Side-chain changes in a minibinder against an Erwinia DUF1311 protein

The starting design is a helical minibinder of 87 residues, modelled against the helices of a DUF1311 domain-containing protein from Erwinia. All structures and binding effects described here come from computation rather than measurement.

Target sequence: MKKSLAFVLLICQASFAQENCATITNSEQYYNCSYIKKEAATKRLDAVYSKYLTEVTHSYTAHKNIGEDLLAKIKKSQVAWLNYMHATCDIYAFQIDENNQRHTAAINQCVTDMSEKRVTELAEMIANI

Starting design: SEDALESLPDEIFARVLETFQPESPEEELNAVLWVFGHLGGALEVGEFDEDAEDEELAEQVLDAADAAIEDYVETGGESLADRFFRQ

Structure prediction before any mutation:
């Protein structure tokens, strides 16, 4: 398991140098870990989205007008997805008092989960170029 | 072939610290998450030749890490979500 698990462990170890999120014991640690996970997931999504734009640009060098039209559609799709995610996560956290730190943690967890699913969706779109 | 893959986290972290010399815990966390997030993205899209020898695979990962570091310098480490919510 050296190759696949090593990359997963890389992300976990680097993200939690100051916090041990494998053993959460209090609410402040729970919130801090939710923030770290959300930041990691959104940065992974940004990387895959940027890769998608680059791959389209490279694949359409001979047909730049078509490539630019596709880039515009991809950008529109991602903006719509970000709005959808934000609205969805507000629903997810609706029952928790907005002044409670658990509300923000629930938002972070929702953003993490949706971003990881979007990473998979974008990776499939890249593979189909 | 030593434990080239096992030493990657420490080596990547050292390169991040050497390049950015972060002045706060927030800067350090942002830079580290940026680089390892981009490595996770590269893994997800199949950028690495997983059949390569361990040393060659480690070099591929380090090359990707160096590219992510360069991108961080160019963008200031700001994700698309961050730019979106500033609007």
């Amino acid at each position: 398991m050296k190759k696949s698990l090593a990359f997963v462990l890389l992300i976990c170890q680097a993200s939690f140098a100051q916090e041990n999120c494998a053993t959460i014991t209090n609410s402040e640690q729970y919130y801090n870990c939710s923030y770290i996970k959300k930041e990691a997931a959104t940065k992974r999504l940004d990387a895959v989205y940027s890769k998608y734009l680059t791959e389209v640009t490279h694949s359409y060098t001979a047909h730049k007008n078509i490539g630019e039209d596709l880039l515009a559609k991809i950008k529109k799709s991602q903006v719509a997805w970000l709005n959808y995610m934000h609205a969805t996560c507000d629903i997810y956290a609706f029952q928790i008092d907005e002044n409670n730190q658990r509300h923000t943690a629930a938002i972070n967890q929702c953003v993490t989960d949706m971003s990881e699913k979007r990473v998979t969706e974008l990776a499939e779109m890249i593979a189909n170029i | 072939s030593e434990d080239a893959l096992e030493s990657l986290p420490d080596e990547i972290f050292a390169r991040v610290l050497e390049t950015f010399q972060p002045e706060s815990p927030e800067e350090e966390l942002n830079a580290v998450l940026w680089v390892f997030g981009h490595l996770g993205g590269a893994l997800e899209v199949g950028e690495f030749d997983e059949d390569a020898e361990d040393e060659e695979l480690a070099e591929q990962v380090l090359d990707a890490a160096d590219a992510a570091i360069e991108d961080y310098v160019e963008t200031g480490g700001e994700s698309l979500a961050d730019r979106f919510f500033r609007q």

The binder's second helix supplies much of the contact, lying along target Glu39, Lys43, Ala47 and Val48. Its fourth helix meets target Asp46, Tyr49 and the patch around Leu82. Each candidate is made from the current lead, initially this design, and compared with it.

Binder Asp51 sits in a loop with no lasting target contact. Does D51Y leave predicted binding unchanged? No, it goes down. The candidate cannot be placed reliably on the target, and the contacts do not explain why.

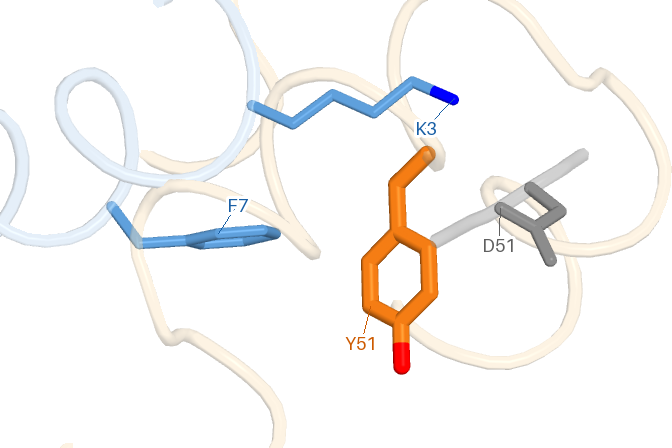
D51Y laid onto the earlier pose, with the old side chain gray, the new one orange, and target Lys3 and Phe7 blue. Throughout, dashed lines are the polar contacts of just the one model drawn; a bond that most other predictions lack is treated as absent in the text.

Asn30, in the binder's second helix, hydrogen-bonds to target Lys43. If only improvements are kept, does N30D qualify? It doesn't; predicted binding is flat. Aspartate forms a salt bridge with Lys43 but lies near the negative target Glu39, so attraction and repulsion may cancel.

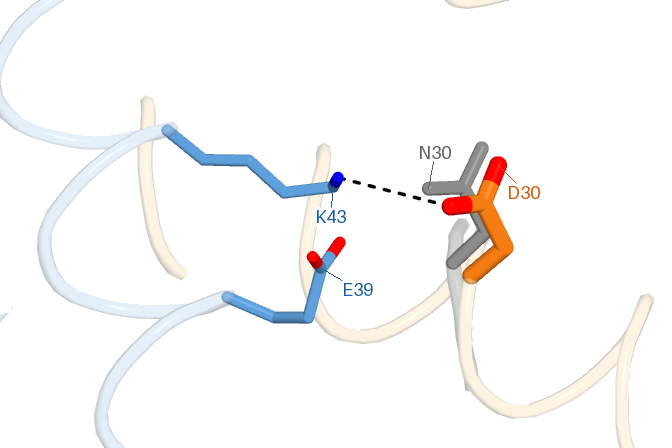
N30D beside target Glu39 and Lys43.

Binder Leu33 touches target Glu39 and Lys43, binder Glu44 and Val45 between them reach target Val48, Val119 and Ala123, and binder Leu80 meets target Asp46 and Tyr49. Do L33G, E44L, V45S and L80F together raise, lower or preserve binding? They are predicted to lower it, leaving the docking uncertain. Losing two hydrophobic side chains may contribute, but no change is isolated.

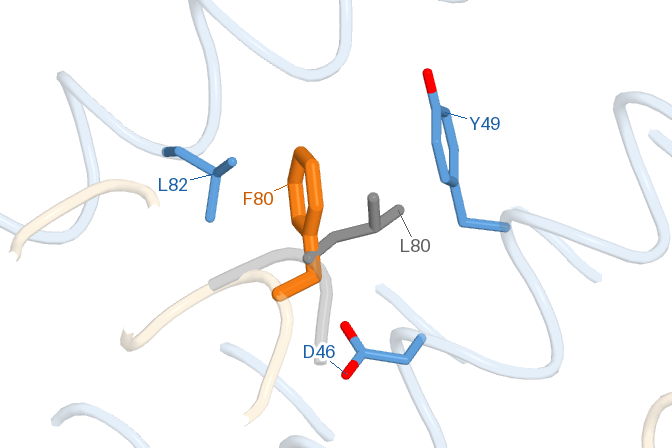
L80F with target Asp46, Tyr49 and Leu82.

Phe84, in the binder's fourth helix, rests on target Leu82 and Asn83. Does the F84Y candidate retain less predicted affinity than the current lead? No, about the same. Tyrosine touches target Val79 instead, and its hydroxyl brings no evident benefit.

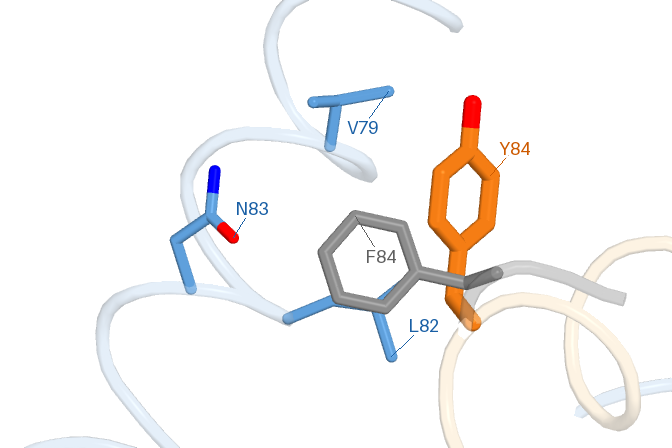
F84Y with target Val79, Leu82 and Asn83.

Gly40, in the binder's second helix, only grazes target Arg44. Does G40T leave computed binding unchanged? Yes, essentially. Threonine touches target Leu9 and hydrogen-bonds to Arg44, so added contacts alone do not guarantee a gain.

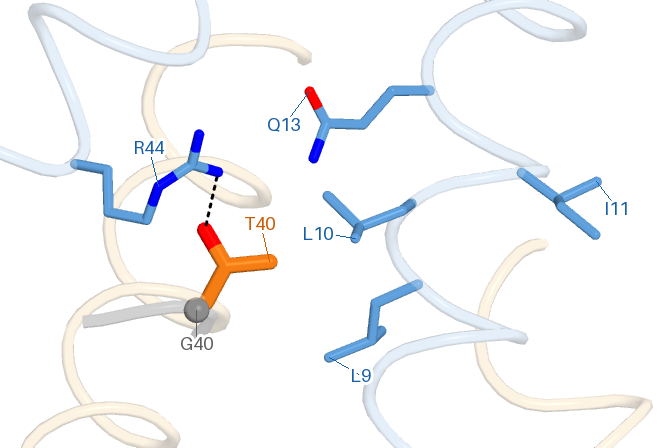
G40T among target Leu9, Gln13 and Arg44.

The neighbouring binder Gly41 just reaches target Arg44 and Val48. Does G41D qualify as an improvement? It doesn't; predicted binding falls, and no dependable pose emerges. A carboxylate may be costly to bury beside the hydrophobic Val48.

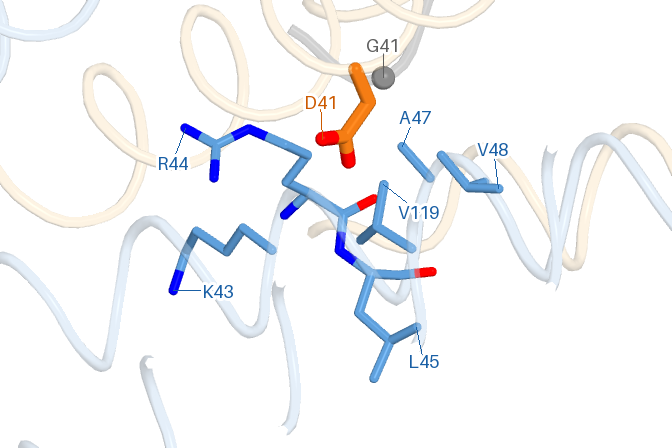
G41D laid onto the earlier pose, near target Arg44, Ala47 and Val48.

At that same lightly engaged glycine, does G41A raise, lower or preserve binding? It raises predicted binding greatly, and this candidate becomes the current lead. Alanine nestles against target Ala47, Val48 and Lys51, although binder Val45 loses its contact with Val48. The methyl group probably fills a small gap, and alanine also favors a helix more than glycine does.

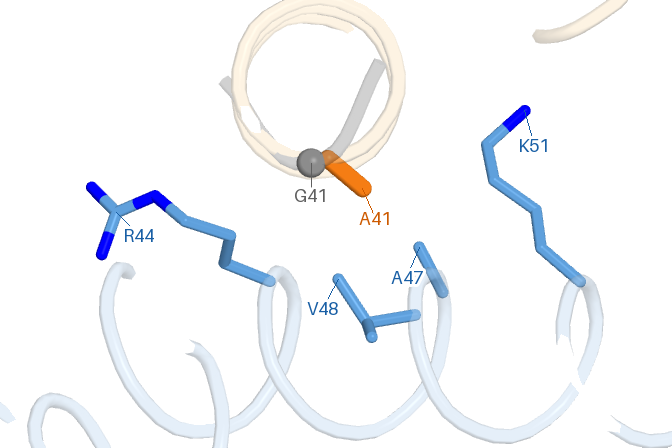
G41A with target Arg44, Ala47, Val48 and Lys51.

In this lead, Phe13 of the binder's first helix lies against target Phe16. Does the F13W candidate hold less modelled affinity? No, it holds about the same. Tryptophan keeps that aromatic contact, and a new salt bridge between binder Glu6 and target Lys3 brings no clear gain.

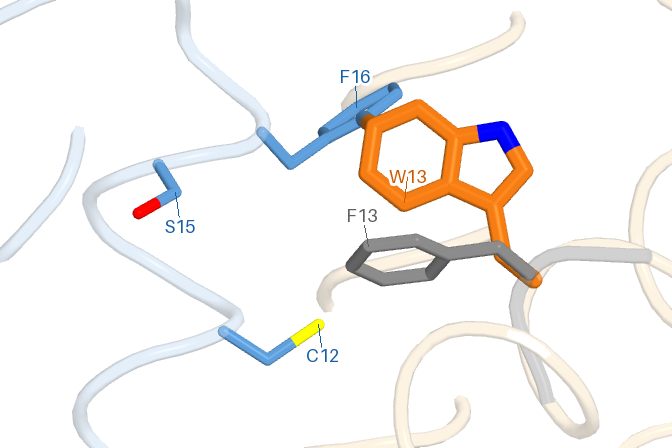
F13W near target Cys12, Ser15 and Phe16.

Ala42, in the binder's second helix, brushes target Lys51. Does A42V leave predicted binding unchanged? No, it drops sharply, and the binder's placement becomes uncertain. Valine branches close to the backbone, which may crowd this spot or strain the helix.

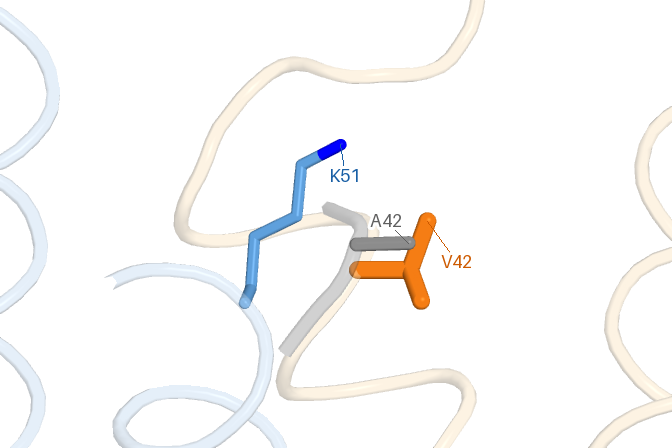
A42V beside target Lys51.

Binder Ala41 fits against target Ala47, Val48 and Lys51. Does A41Y earn a place in the lead? It doesn't; expected binding falls steeply, with no reliable pose. Since alanine beats glycine, aspartate and tyrosine here, the site seems to suit a small nonpolar side chain.

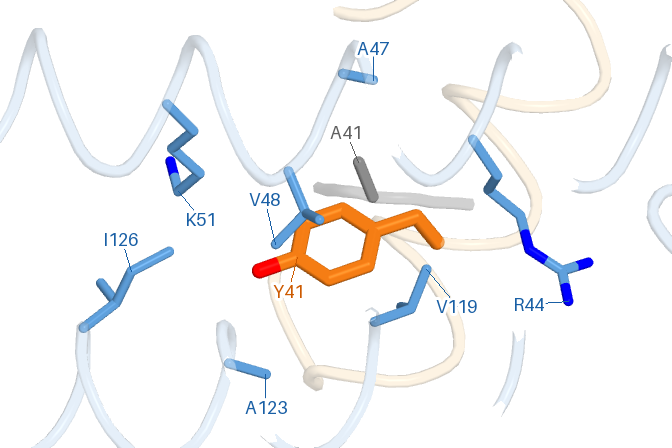
A41Y among target Ala47, Val48, Lys51 and Ala123.

Binder Phe84 now rests only on target Leu82. Does F84L raise, lower or preserve predicted binding? It raises it, and the change joins G41A in the current lead. Leucine touches target Val79 as well as Leu82, while binder Ala81 gains contact with target Leu82 and binder Phe85 with target Asn83. A smaller aliphatic side chain may let the fourth helix settle better than either aromatic ring does.

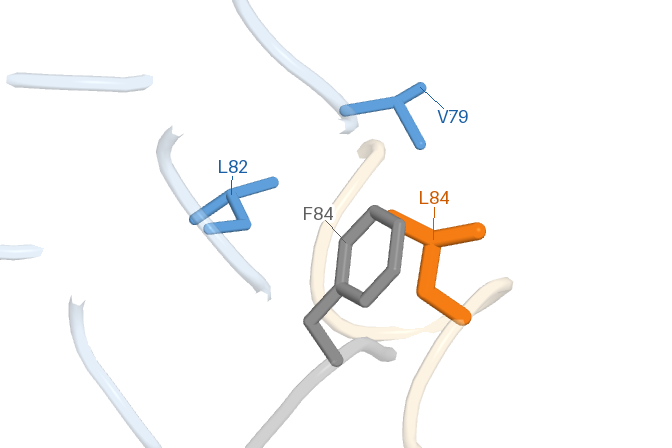
F84L with target Val79 and Leu82, the old binder laid onto the new pose.

Leu80 begins the binder's fourth helix, bonding through its backbone to target Asp46 and touching target Tyr49, Gln78, Val79 and Leu82. Does the L80P candidate retain less computed affinity? No, roughly the same. Proline has no amide hydrogen and loses the bond, but sits against Asp46 and Tyr49. A new hydrogen bond from binder Ser79 to Asp46 may compensate.

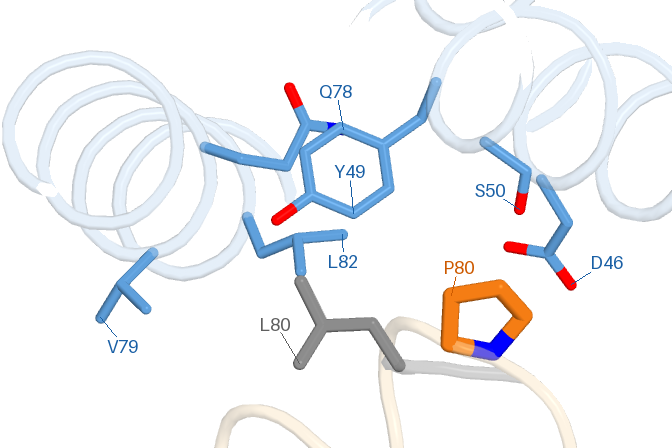
L80P with target Asp46, Tyr49, Gln78 and Leu82.

Glu26, in the binder's second helix, has no persistent target partner. Does E26P leave predicted binding unchanged? No, it goes down. Proline has no partner either, but target Phe16 trades binder Phe13 for binder Leu29, which leaves target Ala17. The rigid residue may shift the helix and disturb packing nearby.

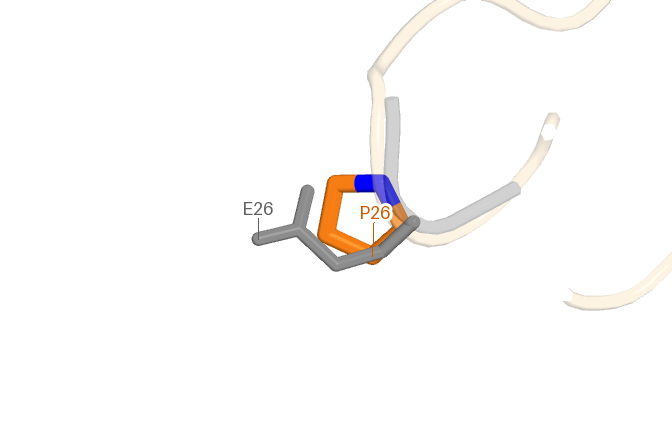
E26P, with no target residue close enough to draw.

Binder Val16 and Phe20, in the first helix, make no regular target contact. Binder Ala81 touches target Leu82, and binder Phe85 covers target Leu82, Asn83 and His86. Do V16I, F20T, A81S and F85L together qualify as an improvement? They do; predicted binding goes up, and all four enter the current lead. Binder Ser81 hydrogen-bonds to target Asp46 through both backbone and side chain, and binder Ser79 bonds to it too. Binder Leu85 keeps only the Leu82 contact, while positions 16 and 20 stay off the interface. The bonds around Asp46 are a plausible cause, though no single change can be credited.

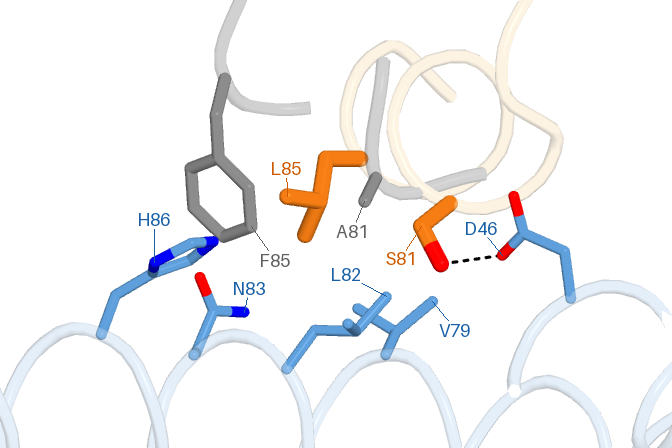
F85L and A81S near target Asp46, Leu82 and His86, the old binder laid onto the new pose.

Binder Phe13 has no stable target contact in this lead. Does F13Y raise, lower or preserve binding? It is predicted to preserve it. Tyrosine reaches target Phe16, but as with tryptophan, the choice of ring seems to matter little.

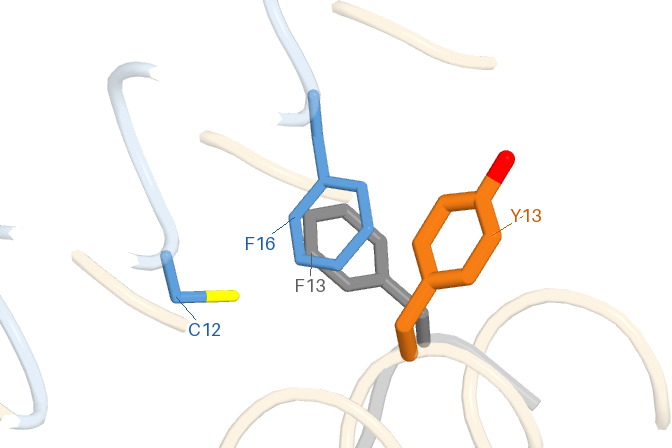
F13Y beside target Cys12 and Phe16.

Leu39, in the binder's second helix, skims target Leu9. Does the L39A candidate retain less predicted affinity than the current lead? Yes, it retains less. That light contact disappears, and binder Pro9, Ala41 and Glu44 lose target Val8, Lys51 and Ala123 respectively, although binder Val45 gains contacts. Leucine may support the arrangement of the binder's helices.

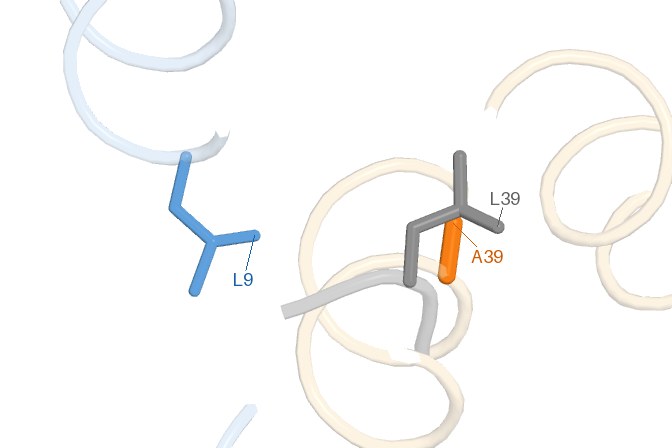
L39A beside target Leu9.

Leu5, in the binder's first helix, lightly touches target Lys3 and Val8. Does L5Q leave modelled binding unchanged? Yes, more or less. Glutamine still grazes Lys3, suggesting a peripheral position that tolerates a polar group.

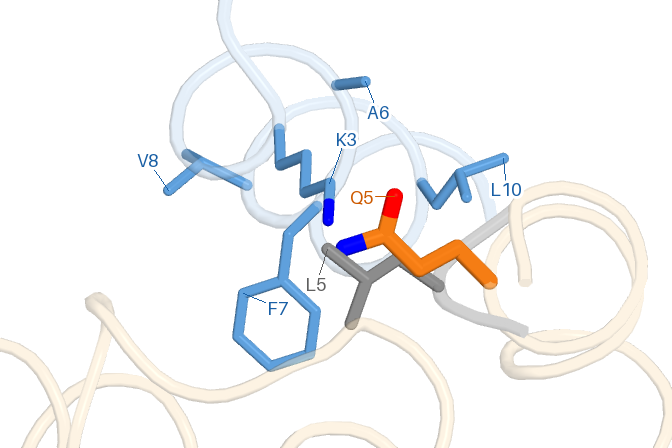
L5Q near target Lys3, Phe7 and Val8.

Binder Ala14 and Thr19, in the first helix, lack steady target partners. Binder Leu84 meets target Tyr49, Gln78 and Val79, and binder Leu85 meets target Leu82. Are A14R, T19E, L84F and L85F together worth keeping? No; predicted binding falls greatly. Neither new charge engages the target. Binder Phe84 swaps target Tyr49 and Gln78 for Lys75, binder Phe85 adds target Val79, and binder Ser81 loses its backbone bond to target Asp46. The rings may displace the fourth helix, consistent with the earlier gain from F84L, though the charges could also contribute.

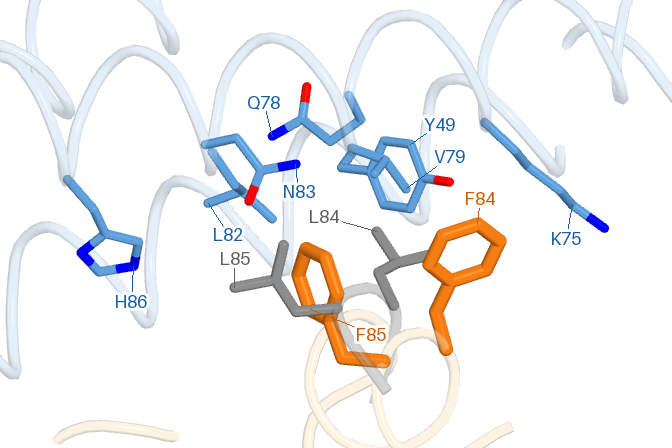
L84F and L85F with target Tyr49, Lys75, Val79 and Leu82.

In the binder's second helix, His38 touches target Ala47 and Leu43 touches target Leu5 and Ala6. Binder Leu80 and Ser81 bond to target Asp46 and rest on target Tyr49 and Leu82 respectively. Do H38E, L43F, L80F and S81F together raise, lower or preserve binding? They lower predicted binding by a wide margin. Binder Glu38 keeps Ala47, but binder Phe43 loses target Leu5. The rings at 80 and 81 reach target Leu53 and Gln78, while Asp46 keeps only its hydrogen bond to the backbone at binder position 81. Thinning that network probably hurts, but the changes cannot be separated.

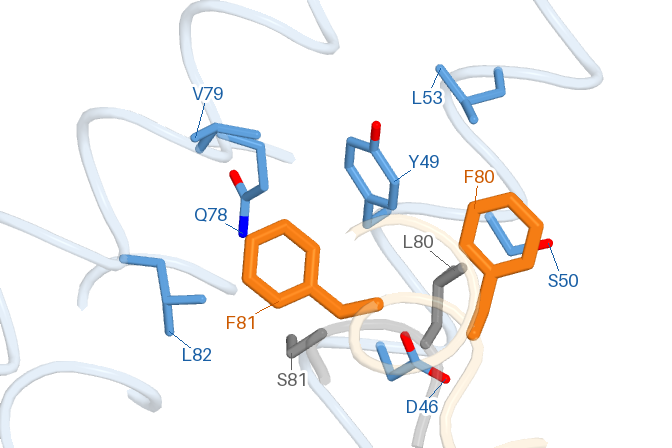
S81F and L80F among target Asp46, Tyr49, Leu53 and Leu82.

The best design overall carries V16I, F20T, G41A, A81S, F84L and F85L, and is predicted to bind far better than the start.

Final design: SEDALESLPDEIFARILETTQPESPEEELNAVLWVFGHLGAALEVGEFDEDAEDEELAEQVLDAADAAIEDYVETGGESLSDRLLRQ

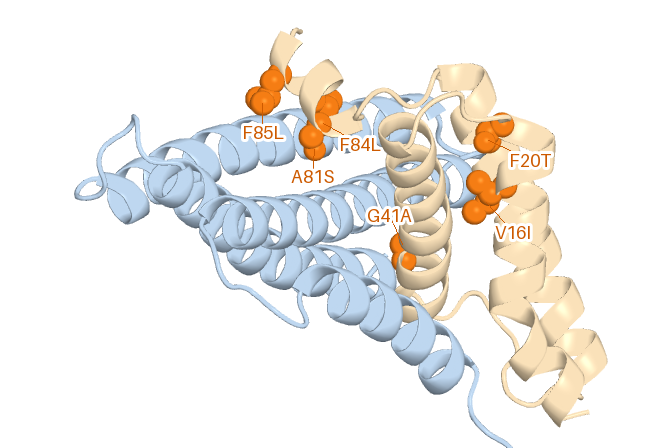
The final complex, with the target pale blue, the binder pale orange and the side chains that differ from the start as orange spheres.

The predictions favor a binder whose second helix fits closely against the target, with a small nonpolar alanine at 41 facing target Ala47, Val48 and Lys51, and with binder Leu39 and Ala42 retained. In the fourth helix they favor leucine over an aromatic ring at 84, against target Tyr49, Gln78 and Val79. Hydrogen bonds from binder positions 79 to 81 to target Asp46, and binder Leu85 on target Leu82, also appear suitable, though that evidence comes mainly from combined changes. Hydrophobic binder residues, including Phe36, Leu43, Phe48 and Leu57, complete the interface along target Leu5, Leu9 and Cys12.

On the binder, the predictions argue against aspartate or tyrosine at 41, valine at 42, proline at 26, tyrosine at 51, and the combinations that put phenylalanines into the fourth helix. Extra contacts at 13, 30 and 40 bring no clear computed gain, so a close fit appears to matter more than simply touching more of the target.